# A helical minibinder on the surface of FabZ

The binder covered a stretch of FabZ running from a phenylalanine-bearing loop, across the exposed start of a helix, to the edge of a β-sheet. Much of this surface was nonpolar, interrupted by backbone groups available for hydrogen bonding. FabZ, or 3-hydroxyacyl-[acyl-carrier-protein] dehydratase, is an enzyme of bacterial fatty acid synthesis.

Target sequence: MDVQLPIEAKDIQKLIPHRYPFLQLDRITAFEPMKTLTAIKNVSINEPQFQGHFPDLPVMPGVLIIEAMAQACGTLAILSEGGRKENEFFFFAGIDEARFKRQVIPGDQLVFEVELLTSRRGIGKFNAVAKVDGQVAVEAIIMCAKRVV

Starting binder, 73 residues: SEERRLLEGDLRFFVANLAGKSEEARELIEEVRRILEARPGGELSDEDHHRVIGIQFRLIRRYRKFAMEEARQ

Modelled complex:
């Protein structure tokens, strides 16, 4: 398998079905099959989640950070299988042990570090961490399920 | 605490983006509000924290649907 890093956003769209404005991952920067993946997202003031979420206090919703972590987990799973099969992809299926540790704001770069813990019957369980400047902002155990559409 | 503030921020996010779009989302948002208001300014019990997170998971799935549909046209 020829996986060339970094994987840019246009090619991430070939791996998972998420699209604007819900696709959160800008780039995949590291990948170890069946083990780990690192992705990034640049948080920018013009993103749609900041529209109605208060002109005077733009804060990245913690739940969208978790969503981005799940997208990274799904990407790890798909790449580990050698790429996405037509009509198959991994969806965010569950969350456990979520903790929100610091605020994330426009101008921050989120680094998602995800690790496959177990994979069985099309369900993957992952340890996931989102960091800003090397410090943990969000951590969770995430489950992704494979679906055929 | 910082975590509570982030949970309250997420509630406001859902109010702004979902409350007017789905009665089910509005009901879930109200349940989170009730849980948070039962302990104003205080930390949530582990049970209540887990319940809020579970509700937020259901809300983000609904947000995904509406956000992608609106972007498409």
């Amino acid at each position: 398998m020829d996986v060339q890093l970094p994987i840019e956003a246009k090619d991430i769209q070939k791996l998972i079905p998420h699209r604007y404005p819900f696709l959160q991952l800008d780039r995949i920067t590291a990948f170890e099959p069946m083990k780990t993946l690192t992705a990034i997202k640049n948080v920018s003031i013009n993103e749609p989640q900041f529209q109605g979420h208060f002109p005077d206090l733009p804060v990245m919703p913690g739940v969208l950070i978790i969503e981005a972590m799940a997208q990274a987990c799904g990407t790890l799973a798909i790449l580990s299988e050698g790429g996405r099969k037509e009509n198959e992809f991994f969806f965010f299926a569950g969350i456990d042990e979520a903790r929100f540790k610091r605020q994330v704001i426009p101008g921050d770069q989120l680094v998602f570090e995800v690790e496959l813990l177990t994979s069985r019957r099309g369900i993957g369980k992952f340890n996931a961490v989102a960091k800003v400047d090397g410090q943990v902002a969000v951590e969770a155990i995430i489950m992704c399920a494979k679906r055929v559409v | 605490s910082e975590e509570r503030r982030l949970l309250e921020g997420d509630l406001r996010f859902f109010v702004a983006n979902l409350a007017g779009k789905s009665e089910e989302a509005r009901e879930l948002i109200e349940e989170v509000r009730r849980i948070l208001e039962a302990r104003p300014g205080g930390e949530l019990s582990d049970e209540d924290h887990h319940r809020v997170i579970g509700i937020q998971f259901r809300l983000i799935r609904r947000y995904r649907k509406f956000a992608m549909e609106e972007a498409r046209q």

The binder's helix 1 ran from target F100–Q103 past G62 and V63 to H53 and F54. Helix 3 followed the target's F92–R99 edge, crossed V63 and ended near F22. Each design was made from the best one so far, the baseline, and compared with it. All structures and outcomes here were computed, and none was checked by experiment.

## Around target V63 and F22

The first design, D10N with A67V, showed improved predicted binding. In helix 1, N10 kept the aspartate's hydrogen bonds to the backbone of target G62 and V63, though not its contact with P61. A neutral amide may be cheaper to bury there than a carboxylate. In helix 3, V67 rested on target F22, whereas the alanine had touched P21. Either swap could have supplied the gain, and both entered the baseline.

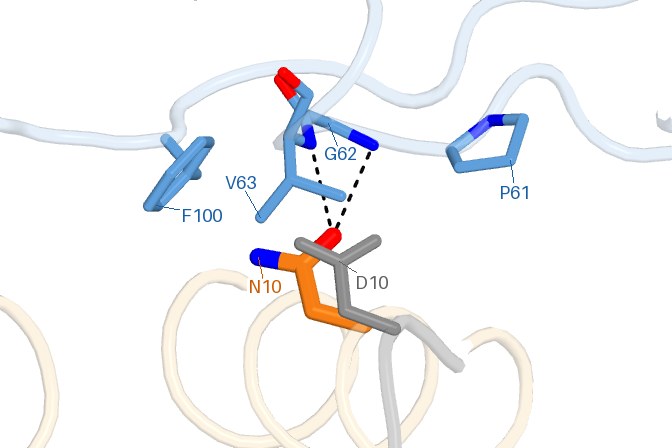
D10N beside target P61, G62, V63 and F100, with the old side chain gray, the new one orange and target residues blue. Only one of the repeated predictions is pictured each time, with dashes for its possible hydrogen bonds; the discussion ignores those that don't recur across predictions.

Computationally, the binder carrying N10F, L28I and I60L bound far less favorably than the baseline. No reliable pose emerged. A phenyl ring cannot reproduce N10's hydrogen bonds to the target backbone, which made that swap the natural suspect. However, I60 had also lain against target V63, and L28, in helix 2 without steady target contact, might have mattered to the fold.

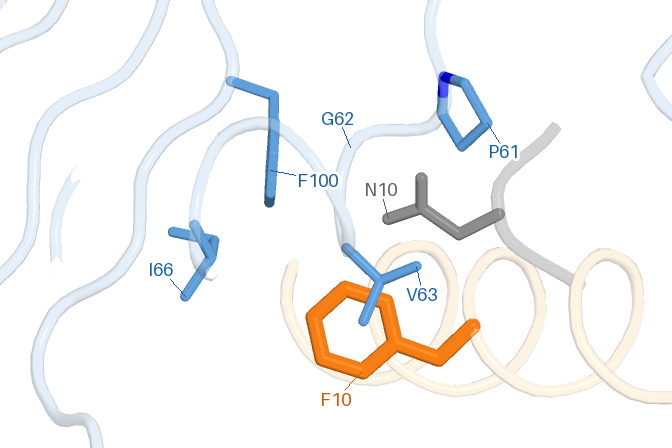
N10F near target P61, G62, V63, I66 and F100.

Modelled with the target, the R12E, F14H and Y63N variant appeared a much weaker binder and could not be placed with confidence. Binder R12 had lain on target F54, F14 on V63, and Y63 on F22 and L64. Putting polar or charged groups at all these sites probably cost too much nonpolar contact.

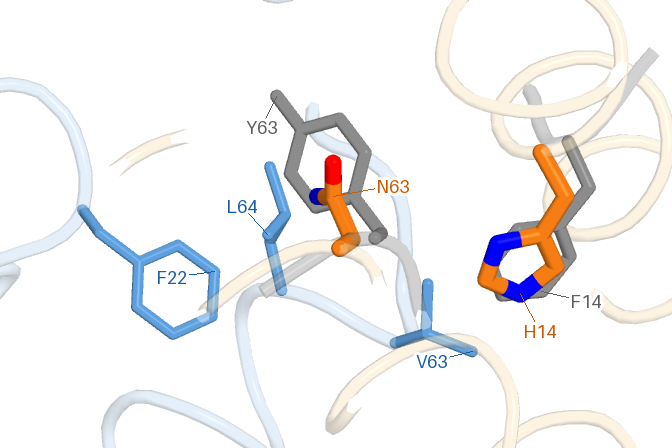
Y63N and F14H with target F22, V63 and L64.

## Along helix 3, between target R99 and F22

The H49Q and A71V design showed reduced predicted binding. The binder's histidine had stacked against target R99 and hydrogen-bonded to it, while the glutamine only grazed A98 and R99. At the helix's far end, V71 made fuller contact with target Y20 and P21 than alanine had, but binder N10 lost its packing on target G62. The extra contact at the rim apparently did not repay these losses.

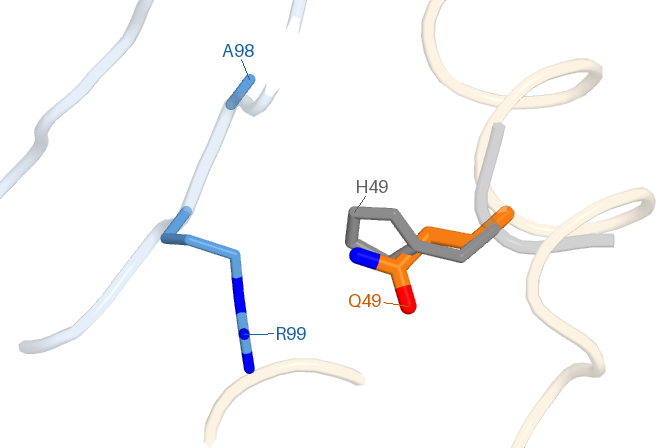
H49Q next to target A98 and R99.

With F14K and R64K, the computed binding was far less favorable, and the pose became uncertain. Lysine at binder position 14 put a charge where a ring had covered target V63, a likely penalty. R64K preserved charge but removed the flat guanidinium group from a side chain that had leaned on target F22.

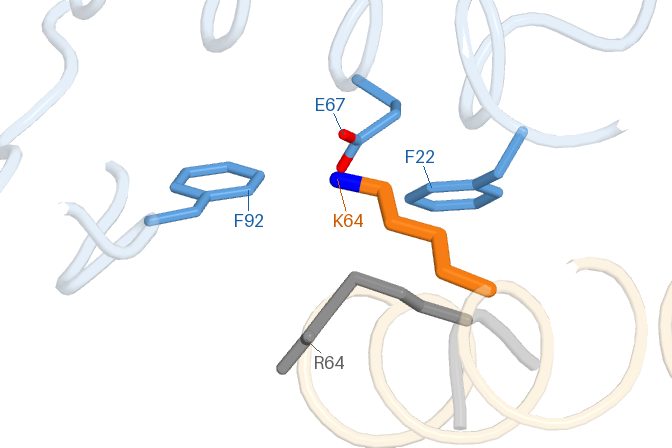
R64K, laid onto the baseline pose, with target F22, E67 and F92.

The I60R and M68Q design also looked much weaker in the model, with no dependable placement. Binder I60 had touched target V63, and M68 had touched F22, so both swaps made nonpolar contacts polar. Although target E67 lay near binder position 60, nothing indicated that arginine could exploit it.

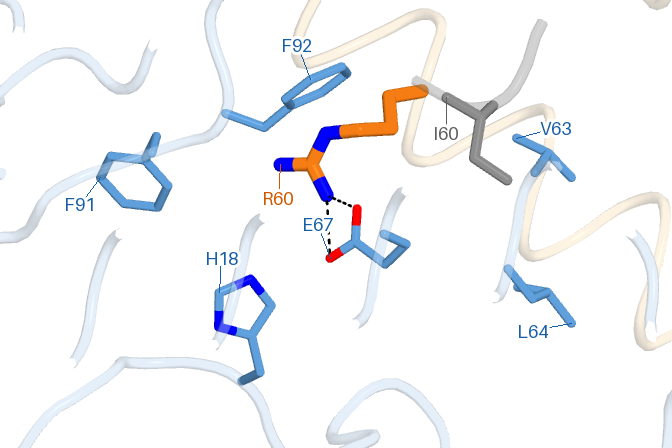
I60R among target H18, V63, L64, E67, F91 and F92.

R12M with Q56R showed sharply reduced predicted binding and yielded no convincing complex. Methionine could plausibly have replaced the binder arginine's contact with target F54. The likelier difficulty was binder position 56, where a long, charged side chain replaced a neutral one against target V63, although the swaps were not separated.

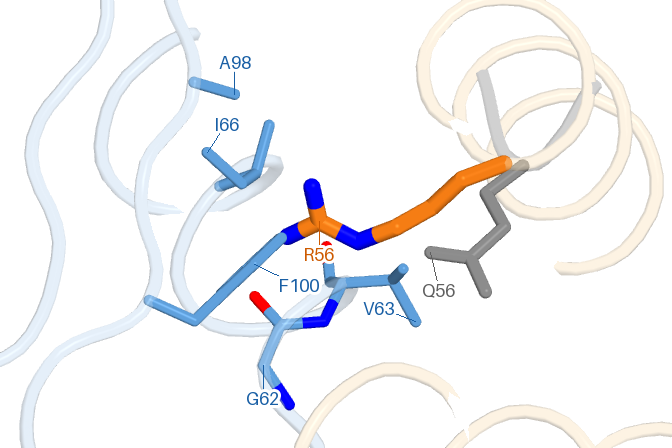
Q56R, superimposed on the baseline pose, with target G62, V63, I66, A98 and F100.

The binder carrying H49Y and I53Y was computed to bind far worse than the baseline, again without a settled pose. Its I53 had fitted among target I95, A98 and F100, where tyrosine may have been too large. One turn away, the other tyrosine would probably have disturbed the hydrogen bond that binder H49 made to target R99.

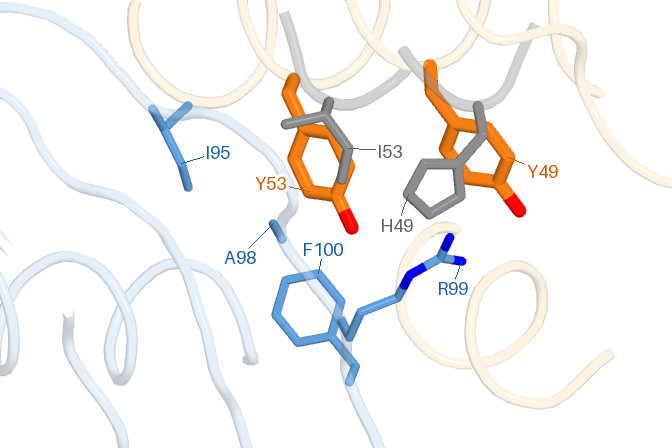
I53Y and H49Y beside target I95, A98, R99 and F100.

## Helix 1, between target F100 and F54

Modelled in complex, the L6M, L7Y and R64N variant seemed much weaker, and its position was unresolved. Binder L6 had nestled along target F100–Q103, with L7 also on F100. Reshaping both leucines may have spoiled that fit, while the short asparagine in helix 3 may have fallen short of target F22.

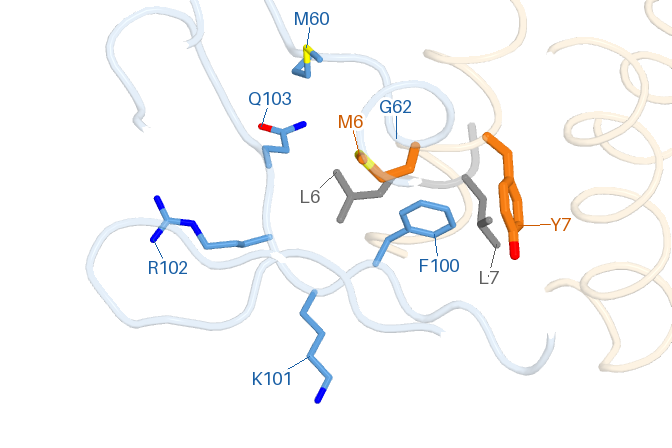
L6M and L7Y with target M60, G62 and F100–Q103.

L6Y with R12F showed essentially unchanged predicted binding. Binder Y6 gave up contact with target K101, reached G62 and hydrogen-bonded to the backbone of R102 and V104. Binder F12 lay on target F54, as the arginine had, and E2 gained contact with target K101 and R102. Against this, binder E3 lost its salt bridge to target R99, and A16 left target G52. Gains and losses apparently cancelled, and the baseline stayed.

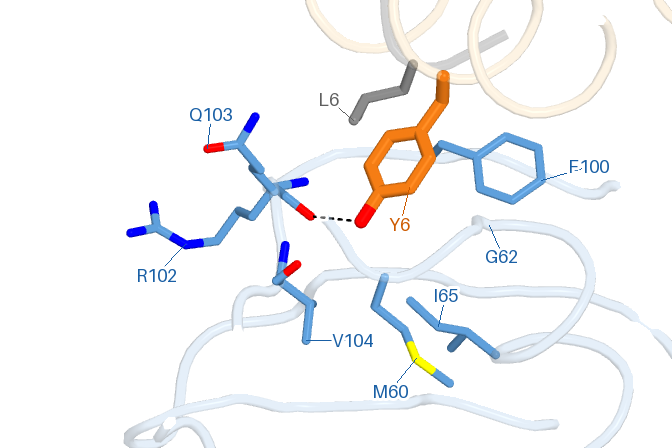
L6Y among target M60, G62, I65, F100, R102, Q103 and V104.

Computationally, E3D, G9L and F57H together bound far less favorably, with no trustworthy pose. Binder E3 had reached both target R99 and the backbone of F100, a span aspartate might not manage. Binder G9 had approached closely enough for a backbone hydrogen bond to target H53, possibly leaving no room for leucine. F57H altered the helix 3 ring lying on target F92–I95, and its own effect could not be separated.

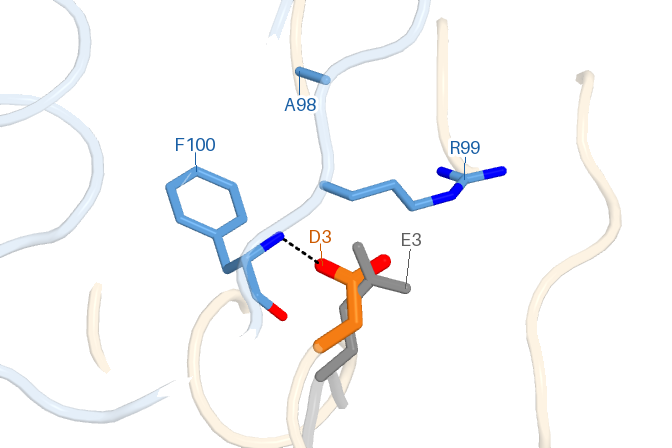
E3D beside target A98, R99 and F100.

The F13V and R64I design appeared a much weaker binder and was not docked confidently. Binder F13 had filled a hollow lined by target Q49, H53, P61, V63 and L64, which valine would probably leave partly empty. R64I also changed a contact with target F22. Like the earlier replacements of R64, it came with another suspect swap, so the arginine's importance remained unproven.

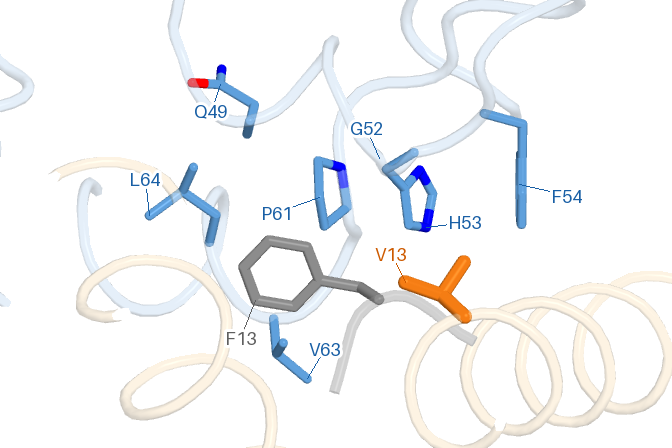
F13V with target Q49, G52, H53, F54, P61, V63 and L64.

## The target's edge from F92 to Q103

The I60L and R61M design showed improved predicted binding. Binder I60 had touched only target V63, whereas leucine also reached E67 and F92. Binder R61 had made no steady contact, but methionine settled against target F92. Better burial of that ring probably outweighed the loss of binder A16's contact with target G52 and Q56's with V63. Both swaps joined the baseline, suggesting that I60L had not been the main problem when combined with N10F and L28I.

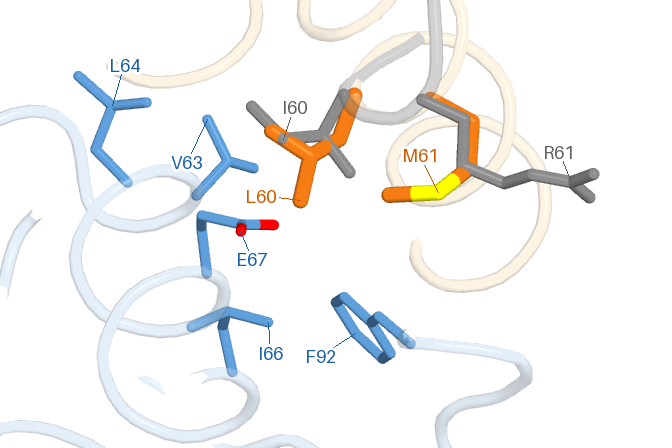
I60L and R61M near target V63, L64, I66, E67 and F92.

The binder carrying L6Y, N10L and H49D was computed to bind far less well than this new baseline, and no firm pose was found. Since L6Y had been tolerated before, suspicion fell on the other swaps. Leucine could not make binder N10's hydrogen bonds to target G62 and V63. Aspartate, despite a charge complementary to target R99, lacked the ring with which H49 had stacked there.

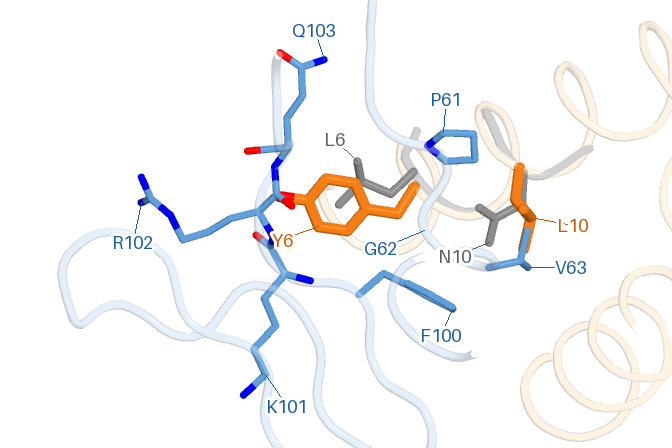
L6Y and N10L, laid onto the baseline pose, with target P61–V63 and F100–Q103.

In the modelled complex, L6F with V67F looked much weaker. Binder F6 touched target G62, F100, R102 and Q103, as tyrosine had, but lacked the hydroxyl for hydrogen bonding. F67 made no steady contact, whereas the baseline valine had touched target P21. Binder L60 also lost target V63, and binder Y63 lost target L64, suggesting that helix 3 sat less snugly.

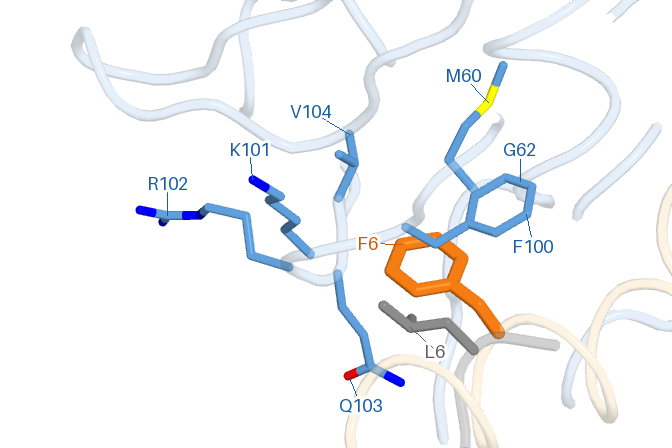
L6F among target M60, G62 and F100–V104.

The L6D and L60F design showed greatly reduced predicted binding. Of the leucine's partners along target F100–Q103, binder D6 kept only F100, and binder E3, N10 and F57 each lost some packing. F60 retained the leucine's contacts and added target F22, while binder R64 gained a hydrogen bond to target H18 and a salt bridge to E67. Those additions evidently did not compensate, perhaps because a short, charged side chain suited position 6 so poorly.

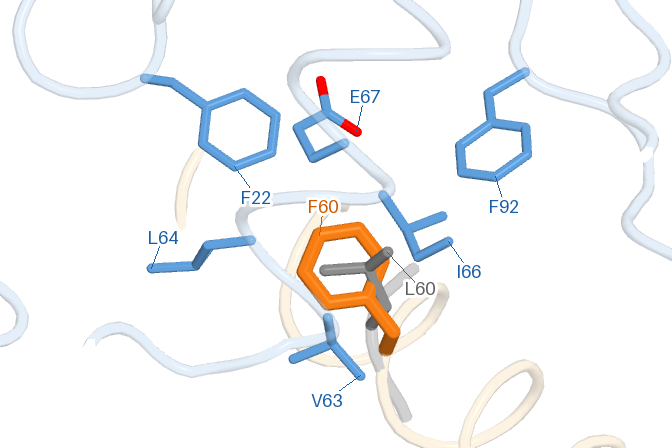
L60F with target F22, V63, L64, I66, E67 and F92.

With R5N, L6W and F57L, computed binding was again far less favorable. Binder position 5 made no steady contact before or after. W6 touched only target G62 and F100, and its bulk may have displaced helix 1, since binder E3 lost its packing on target R99 and its hydrogen bond to F100, and L7 lost F100 too. In helix 3, L57 kept target F92 and G94 but missed A93 and I95.

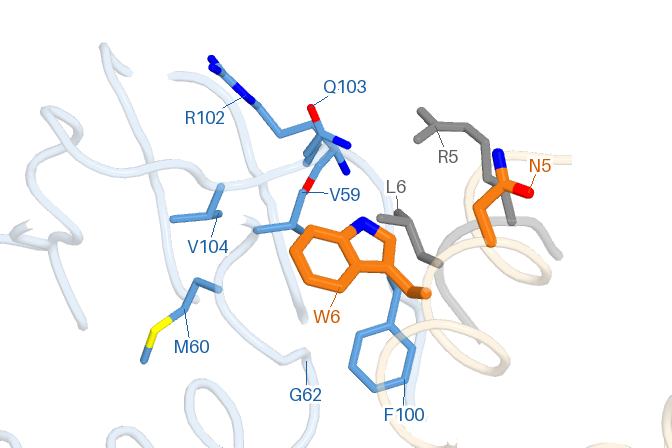
L6W and R5N with target V59, M60, G62, F100 and R102–V104.

Modelled with the target, the I55A, Q56F and F57H variant appeared a stronger binder and became the baseline. Binder F56 rested on target V63, which the glutamine had scarcely reached. H57 preserved the phenylalanine's contacts along target F92–I95 and added a hydrogen bond to the backbone of F92. Position 55 made no steady contact either way, while binder I53 lost target F100 and V67 lost P21. The new packing and hydrogen bond plausibly explained the gain, and pointed to E3D or G9L as the earlier trouble alongside F57H.

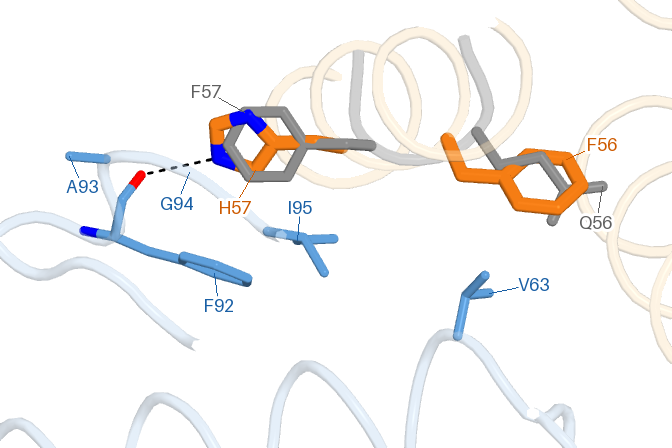
F57H and Q56F beside target V63 and F92–I95.

## What the FabZ surface asks of a binder

That last design was the best overall, carrying D10N, I55A, Q56F, F57H, I60L, R61M and A67V. Its interface was confidently modelled, and its predicted binding was far better than the starting binder's.

Final sequence: SEERRLLEGNLRFFVANLAGKSEEARELIEEVRRILEARPGGELSDEDHHRVIGAFHRLLMRYRKFVMEEARQ

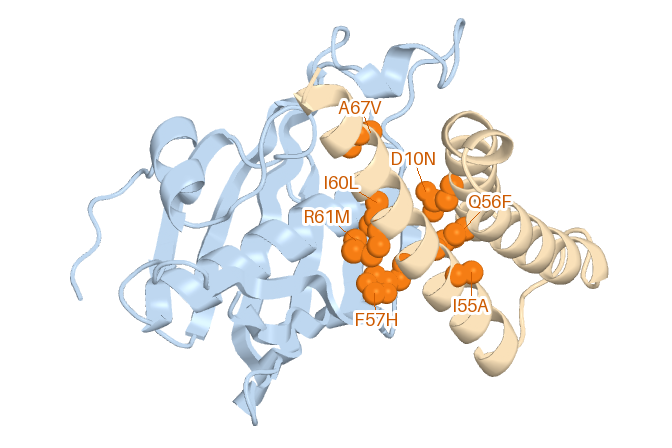
The final complex, with the target pale blue, the binder pale orange and side chains that differ from the start as orange spheres.

Because swaps always came in groups, individual preferences remain inferences. The predictions favored nonpolar cover around target V63 and F92, supplied by binder F13, F14 and F56 on the former and L60 and M61 on the latter. Binder I53 fitted against target I95 and A98, while Y63, R64, V67 and M68 surrounded target F22.

They also favored polar groups that met exposed target backbone: asparagine at binder position 10 for G62 and V63, and histidine at 57 for F92. Binder E3 and H49 held target R99 and its neighboring backbone. Along target F100–Q103, binder position 6 suited leucine, with tyrosine tolerated in one design.

The models argued against new charges facing target V63, purely nonpolar replacements for binder N10, shrinking F13, and extra bulk at positions 9, 53 and 67. Added contacts did not guarantee a gain, and the predictions most favored designs that covered more of the central nonpolar surface while keeping the backbone hydrogen bonds intact.